# Editing a minibinder against a Sphingomonadales helix-turn-helix regulator

The target, a helix-turn-helix transcriptional regulator: MVRFENLAKMPADPVSIDAISEMIGATFAGSLAEQEPQVHITSRHVVHVIAASPTLRAKFARLIFARGHHAEVYSDVAELTEHTPHDGVVLVLEDNDCSGIAVTTALAKQGVWLPILVYAEQIDADRIVGGIKAGVMDYMVGPVLDDLLLAKIARCETDGAAFRNARARHVVARASIGALSQREGEVLGYLTEGLSNKEIARELDISPRTVEIHRMKMMAKLGAKSSAHAIRLKLEAALLN

The starting binder, 68 residues long: MDLFSYIFHLIVEFLIFLQDRIEEYEKEVEKSGDEEAKKKLKELKKEYEKAKELLKRFLKFEAELQKR

Backbone model:
């Protein structure tokens, strides 16, 4: 729920899509939105283009090269993870055989937090939501417009460091919590509620000594130095930003 | 700040908010079968579908504005 507390005023109750639509309409007031030219025309971008379609890969690579930038191409996630990029922007040409979620998830598992831009010919809102939750930075819908593509790439590079740091902390916290056993997760849950080892033992119908064993294993899996640190990781894993 | 990016993320954050509320009400309905919770869940799912349509329209609008 908290996400909308940080935005311009929304209708109080109920929150509705009509109110958001009205705000968008009022904001644009019938004017065309201006695409800001990127100041880094002399700056050379490195773009990692991943797509199942050879035709799309070639098309986007030529577009990027024609504008004076560098493209590396990848046919699937396996090739991308085998030749892991360390800088630049990842451009996912999304279709049924190549998804932004899969690419983002695979790179996150390798600790790669590059900005990820997804291009799709057909919009799938559930994929977009899943992608943003997984760490995709931005989306572009077809047909491809050269200037829009380059502007979004440049924006991803400009904004990417801060975005990358926040997403890395969140995704690592979620992965660590997900690696806990059922009992370890239950112990952590009760710790966030403020229960003592004795109280947790009663709730789980096990000995306090057994609770301590689960707690030690939980702390080791989380890399946590204190119960407070473990609780913070659980809270960070629950945040959507 | 890029206005299109701001609006895009606003819509997506609203969709995520609705997903979270839907999950909460699905659990409540499963536990208790409360009729008011069932009614709210149905309303939330309807809003979710409308928000998905707004996202689709917004992304197409952005593309149309960038044509010359």
């Amino acid at each position: 729920m908290v996400r909308f507390e940080n935005l311009a005023k929304m209708p109080a109750d109920p929150v509705s899509i009509d109110a958001i639509s009205e705000m968008i309409g009022a904001t644009f007031a019938g004017s065309l939105a201006e695409q800001e030219p990127q100041v880094h025309i002399t700056s050379r971008h490195v773009v990692h283009v991943i797509a199942a379609s050879p035709t799309l890969r070639a098309k986007f690579a030529r577009l990027i090269f024609a504008r004076g930038h560098h493209a590396e191409v990848y046919s699937d996630v396996a090739e991308l993870t085998e030749h892991t990029p360390h800088d630049g922007v990842v451009l996912v040409l999304e279709d049924n055989d190549c998804s932004g979620i899969a690419v983002t998830t695979a790179l996150a598992k390798q600790g790669v937090w590059l900005p990820i831009l997804v291009y799709a010919e057909q919009i799938d809102a559930d994929r977009i939501v899943g992608g943003i939750k997984a760490g995709v930075m931005d989306y572009m819908v077809g047909p491809v417009l050269d200037d829009l593509l380059l502007a979004k790439i440049a924006r991803c590079e400009t904004d990417g460091a801060a975005f990358r740091n926040a997403r890395a902390r969140h995704v690592v916290a979620r992965a660590s919590i997900g690696a806990l056993s059922q009992r370890e997760g239950e112990v952590l849950g009760y710790l966030t509620e403020g229960l003592s080892n004795k109280e947790i033992a009663r709730e789980l119908d096990i000995s306090p000594r057994t609770v301590e064993i689960h707690r030690m294993k939980m702390m080791a899996k989380l890399g946590a130095k204190s119960s407070a640190h473990a609780i913070r990781l659980k809270l960070e894993a629950a945040l959507l930003n | 700040m890029d206005l299109f990016s701001y609006i895009f993320h606003l819509i997506v954050e609203f969709l995520i908010f609705l997903q979270d509320r839907i999950e909460e009400y699905e659990k409540e309905v499963e536990k208790s079968g409360d009729e008011e919770a069932k009614k709210k869940l149905k309303e939330l799912k309807k809003e979710y579908e409308k928000a998905k349509e707004l996202l689709k329209r917004f992304l197409k609008f952005e593309a149309e504005l960038q044509k010359r």

The binder's two helices lie against a largely hydrophobic site that includes target I17, I20, I24, F28, I128 and I132, with target D126, K133 and K152 offering charged partners. Nothing here comes from experiment: structures and binding outcomes are all computational predictions.

Each mutant is built on the incumbent, the best binder so far, and compared with it. Target residues are marked as such; all others belong to the binder.

## 1. I7F and R68K

Q: Do I7F and R68K make a better or a worse binder?

A: Neither; predicted binding stays comparable, so the incumbent remains. F7 keeps isoleucine's contacts with target I24 and F28 and adds M23 and T27. But L10 loses target M23, so the ring may partly replace existing packing. Residue 68 stays unengaged.

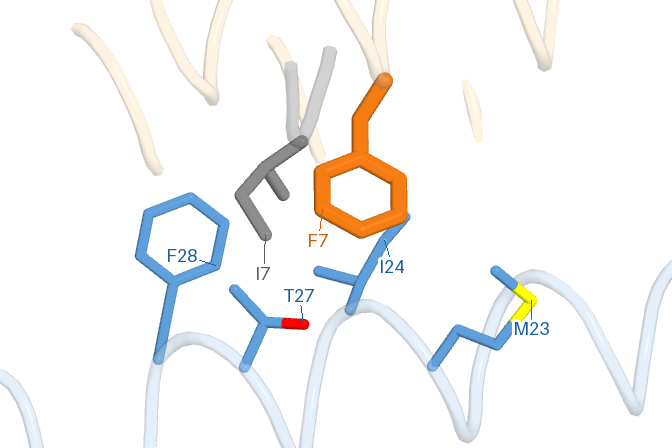
I7F beside target M23, I24, T27 and F28, with the old side chain gray, the new one orange and target residues blue. Each close-up shows one of several predicted models, with close polar atoms joined by dashes; the discussion ignores those that don't recur across predictions.

## 2. R21W, L65F, Q66V and K67I

Q: Do R21W, L65F, Q66V and K67I favor or disfavor binding?

A: Neither, by prediction, and they are dropped. W21 finds target M10, where arginine had no lasting partner. V66 and I67 simply inherit contacts with target L148 and L145, and residue 65 still holds nothing.

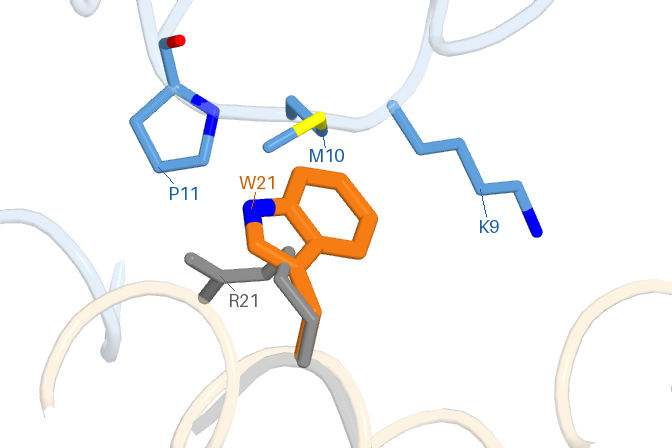
R21W near target K9, M10 and P11, with the old binder overlaid on the new pose.

## 3. F61L and A63F

Q: True or false: the F61L, A63F mutant and the incumbent bind about equally?

A: False; the mutant is predicted to bind better and becomes the incumbent. A63 only grazed the target, whereas F63 rests on target P143 and L145, nonpolar partners suited to a ring. L61 retains target F28, and F58 gains target I24. Either edit could be responsible.

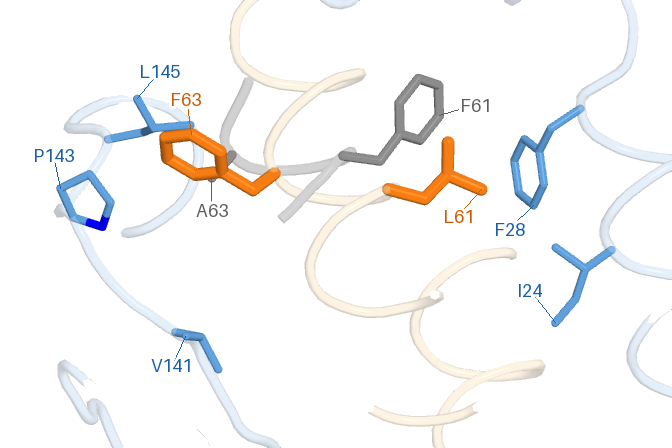
A63F and F61L with target I24, F28, V141, P143 and L145.

## 4. F8Y, I16Y, E24V and Y25R

Q: Is the binder better or worse with F8Y, I16Y, E24V and Y25R?

A: Far worse in the prediction, so the incumbent stands. F8 sat against target I128, I132 and Y139, and I16 against target K133; residues 24 and 25 had no steady partners. The mutant cannot be placed reliably. Burying a hydroxyl at 8 or crowding 16 might be costly, but neither explanation is isolated.

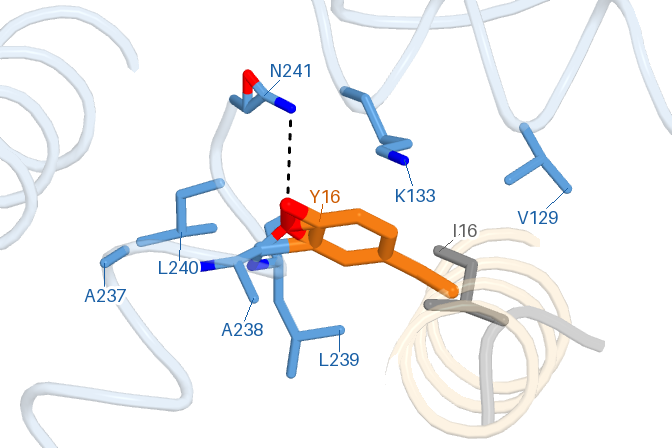
I16Y with target V129, K133 and L240.

## 5. F17H and R68E

Q: Do F17H and R68E help or hinder binding?

A: They are predicted to do neither and are set aside. H17 gives up phenylalanine's contact with target P14, and E68 loses a glancing touch on target Q35. D2 gains a salt bridge to target R155. The lost contacts appear peripheral.

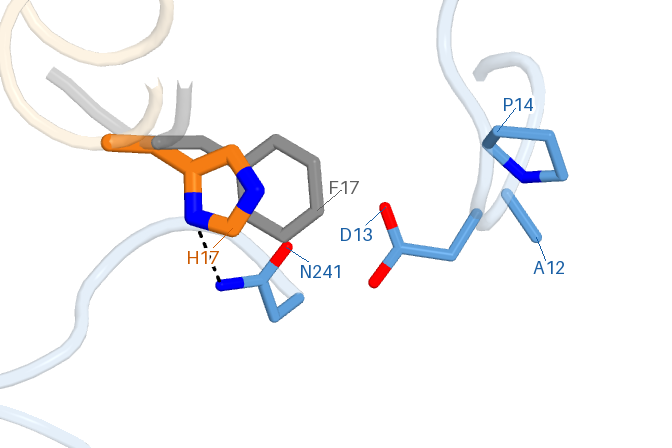
F17H near target A12, D13 and P14.

## 6. V12M, F14R, E24L and Q66Y

Q: True or false: V12M, F14R, E24L and Q66Y leave binding about the same?

A: False; predicted binding improves, and this mutant takes over as incumbent. F14 lay along target V15, S16, I17 and I20. R14 forms a salt bridge with target D13 and hydrogen bonds to the target backbone at P14 and V15, chemistry that suits an exposed loop.

Y66 extends glutamine's contact with target L148 to D147 and A151, and hydrogen bonds to target R155. M12 trades target V129 for I128 while keeping I132; L24 stays unengaged. The pose also shifts, so no single edit earns the credit.

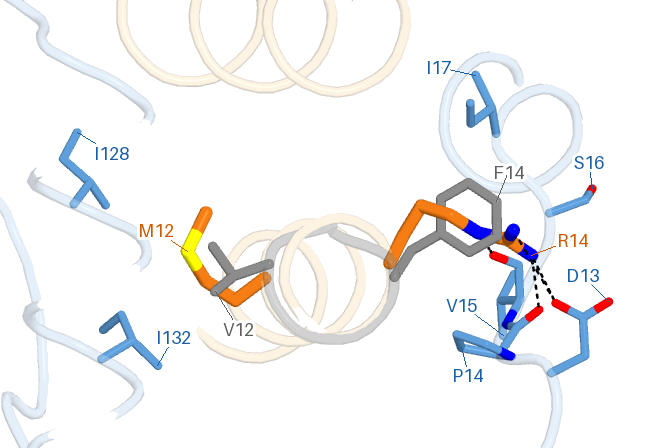
F14R and V12M with target D13, P14, V15, I17, I128 and I132.

## 7. R21I and E47F

Q: Do R21I and E47F yield a better or a worse binder?

A: A worse one, as modelled, so neither is kept. Previously unengaged residue 21 reaches target L7, and F47 adds target A12 to glutamate's contact with I17. However, R14 loses its hydrogen bond to target P14, and L10 leaves target V15. The new packing may unsettle the fit along this loop.

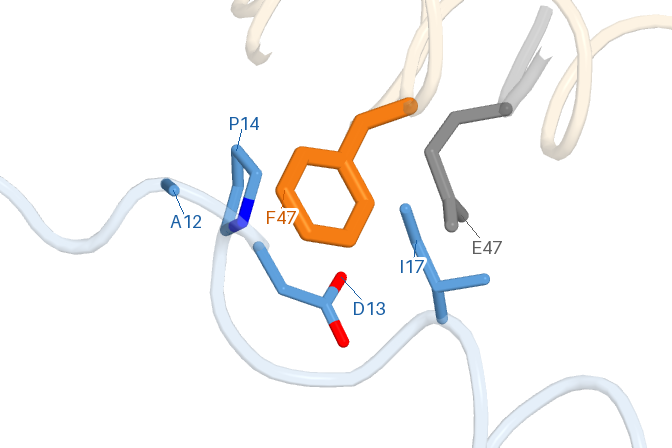
E47F beside target A12, D13, P14 and I17.

## 8. I16V and F17W

Q: Are I16V and F17W favorable or unfavorable for binding?

A: Neither, computationally; the incumbent stays. The shorter V16 still reaches target K133. W17 keeps target P14 and exchanges packing on D13 for a hydrogen bond to the target's P11 backbone, apparently an even trade.

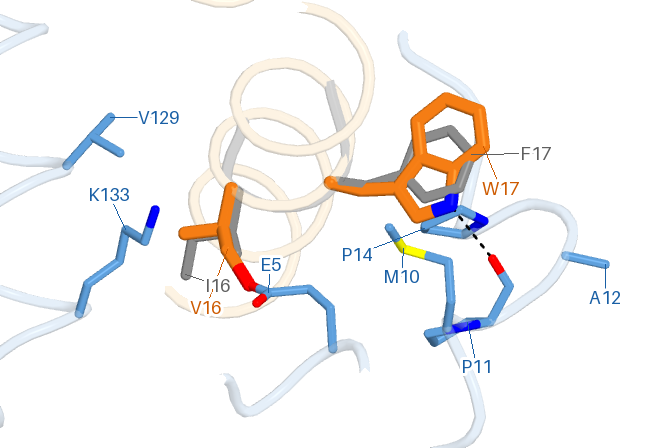
F17W and I16V with target P11, P14 and K133, the old binder overlaid on the new pose.

## 9. H9K, L10A, Q19N and F63N

Q: True or false: the H9K, L10A, Q19N, F63N mutant matches the incumbent?

A: True; predicted binding is about equal, and the incumbent holds. K9 loses a hydrogen bond to the target's M137 backbone, and A10 loses target V15 and M23. N19 keeps its bond to target K133 and adds V129. N63 leaves target P143 but keeps L145 and hydrogen bonds to the target backbone at V141 and G142, perhaps compensating for the lost ring.

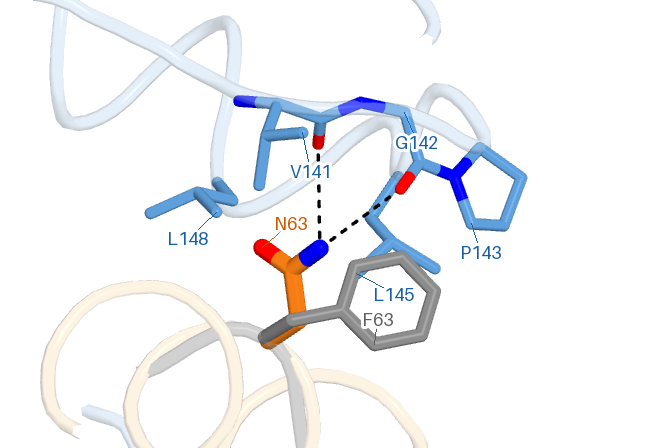
F63N with target V141, G142, P143 and L145.

## 10. L61I and R68Q

Q: Is the L61I, R68Q mutant a better or a worse binder?

A: Neither; it is predicted to be comparable and is not adopted. Isoleucine meets target F28 as leucine did, suggesting either shape serves. Residue 68 remains without a partner.

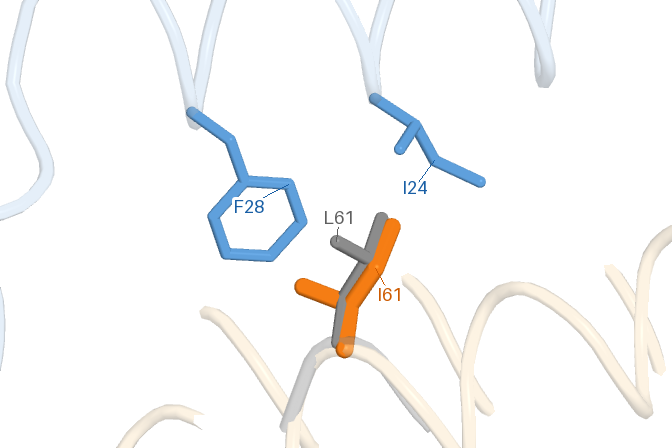
L61I beside target I24 and F28.

## 11. L10E, R14F, L65V and Y66N

Q: Do L10E, R14F, L65V and Y66N favor or disfavor binding?

A: Neither is predicted, and the incumbent continues. E10 largely abandons leucine's packing on target V15, I20 and M23. F14 replaces arginine's polar bonds with packing on target I20, retaining P14 and I17. N66 keeps only target L148, while V65 settles onto target F28. The contacts do not explain why such losses cost so little.

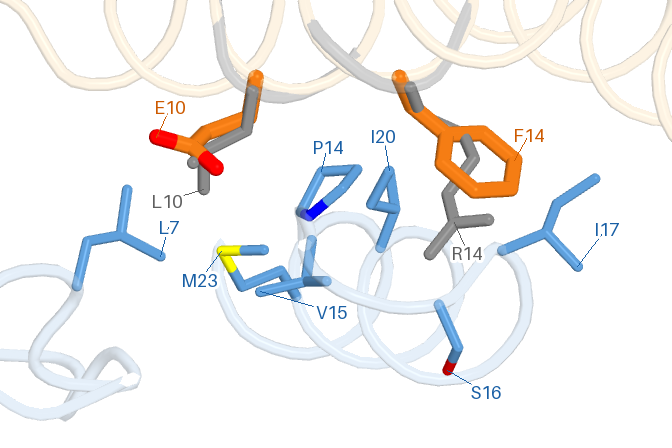
R14F and L10E with target P14, V15, I17, I20 and M23.

## 12. F4Y and L65Q

Q: True or false: with F4Y and L65Q, binding stays about equal?

A: True, by prediction, so the incumbent is retained. Y4 preserves the ring's contacts with target F28 and R155 and adds T27. Q65 leans on target F28, which leucine only brushed. Both positions seem to tolerate polar groups.

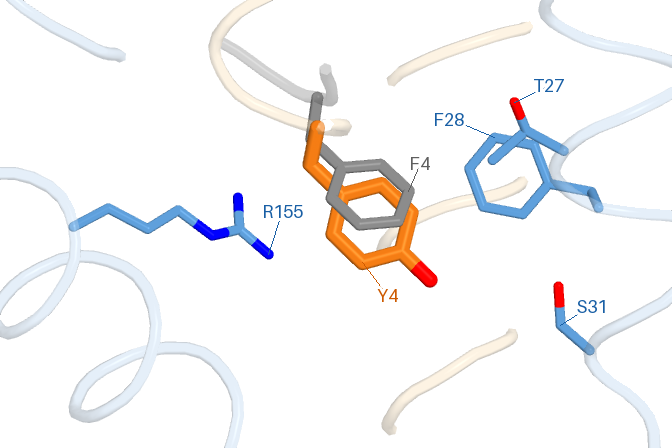
F4Y with target T27, F28, S31 and R155.

## 13. S5A, R21E, L55P and R57N

Q: Do S5A, R21E, L55P and R57N make the binder better or worse?

A: Worse, as computed, and they are discarded. L55 nestled against target A125 and I128; proline scarcely reaches A125 and tends to disrupt helices, making it the likeliest cause. N57 also loses arginine's hydrogen bond to target S21, while residues 5 and 21 have little contact either way.

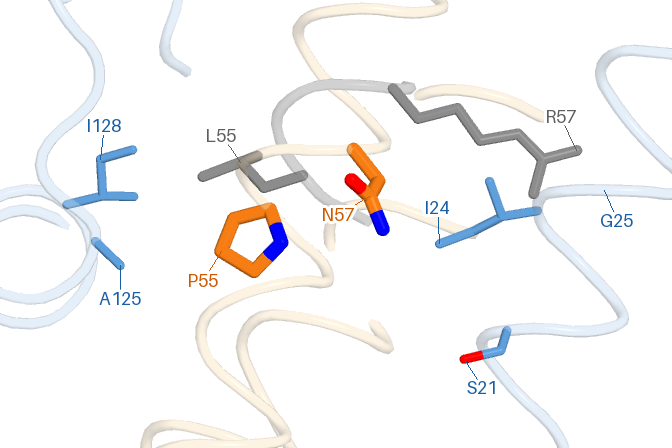
L55P and R57N with target S21, A125 and I128.

## 14. I11Y, L24S, R57N and E62Y

Q: Do I11Y, L24S, R57N and E62Y promote or impede binding?

A: They strongly impede predicted binding; the incumbent remains. Y62 keeps target L148 and gains L32 but forfeits glutamate's salt bridges to target K152 and R155. Y11 adds target I24 to isoleucine's contact with I20, N57 loses target S21, and S24 just grazes target Q182. The pose shifts, and F4 leaves target F28 and R155. Lost charge pairing and crowding at 11 are both plausible causes.

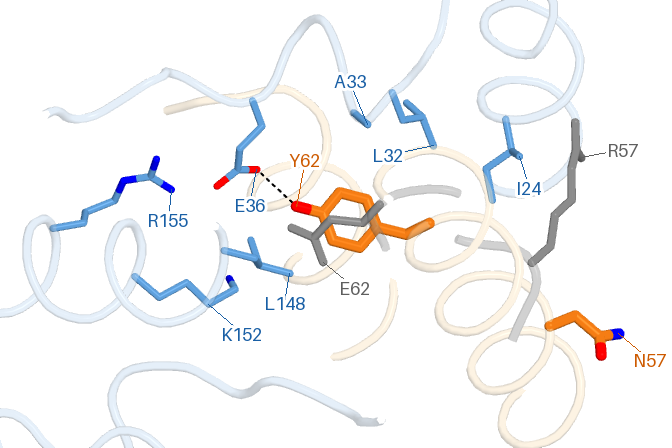
E62Y and R57N with target L32, L148, K152 and R155.

## 15. L24W and E47L

Q: True or false: the L24W, E47L mutant binds about as well as the incumbent?

A: True in the prediction, so the incumbent is unchanged. W24 merely skims target V2, where leucine had no partner. L47 meets target I17 as glutamate did, suggesting that contact needs no charge.

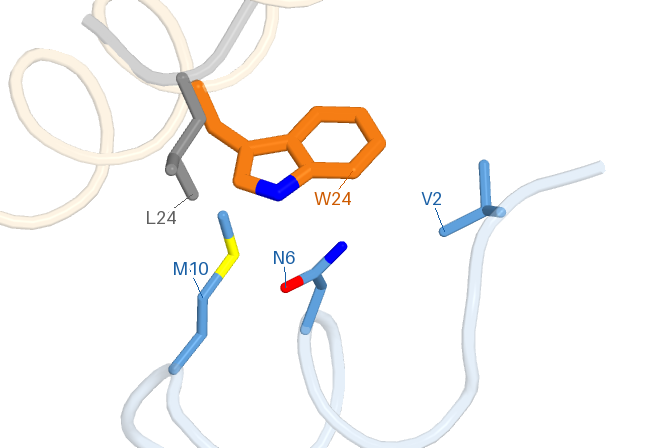
L24W near target V2, N6 and M10.

## What this target wants

The best design overall is mutant 6, carrying V12M, F14R, E24L, F61L, A63F and Q66Y, with better predicted binding than the start: MDLFSYIFHLIMERLIFLQDRIELYEKEVEKSGDEEAKKKLKELKKEYEKAKELLKRFLKLEFELYKR

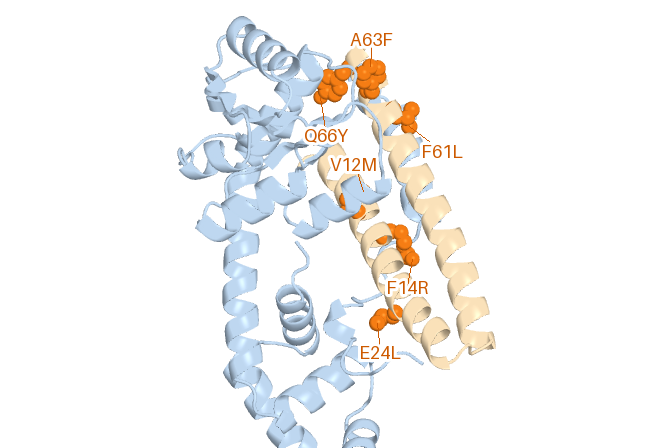
The final complex, target pale blue and binder pale orange, with side chains that differ from the start as orange spheres.

The predictions favor a hydrophobic central interface. F8, M12 and L55 cover the patch around target I128 and I132, while I7, I11, L54, F58 and L61 line target I20, I24 and F28. Around it they favor complementary polar groups: E62 against target K152 and R155, K52 against target D126, and R57 reaching target S21.

R14, F63 and Y66 arrive with the predicted gains, yet mutants with F14, N63 or N66 hold level, so none appears indispensable. Positions 17, 65 and 68 accept varied chemistry, and extra hydrophobic contact at the margins does not reliably help.

The predictions caution against proline at 55, tyrosine at 8, 11, 16 or 62, and R21I paired with E47F. Each warning comes from combined edits, so individual blame remains an inference.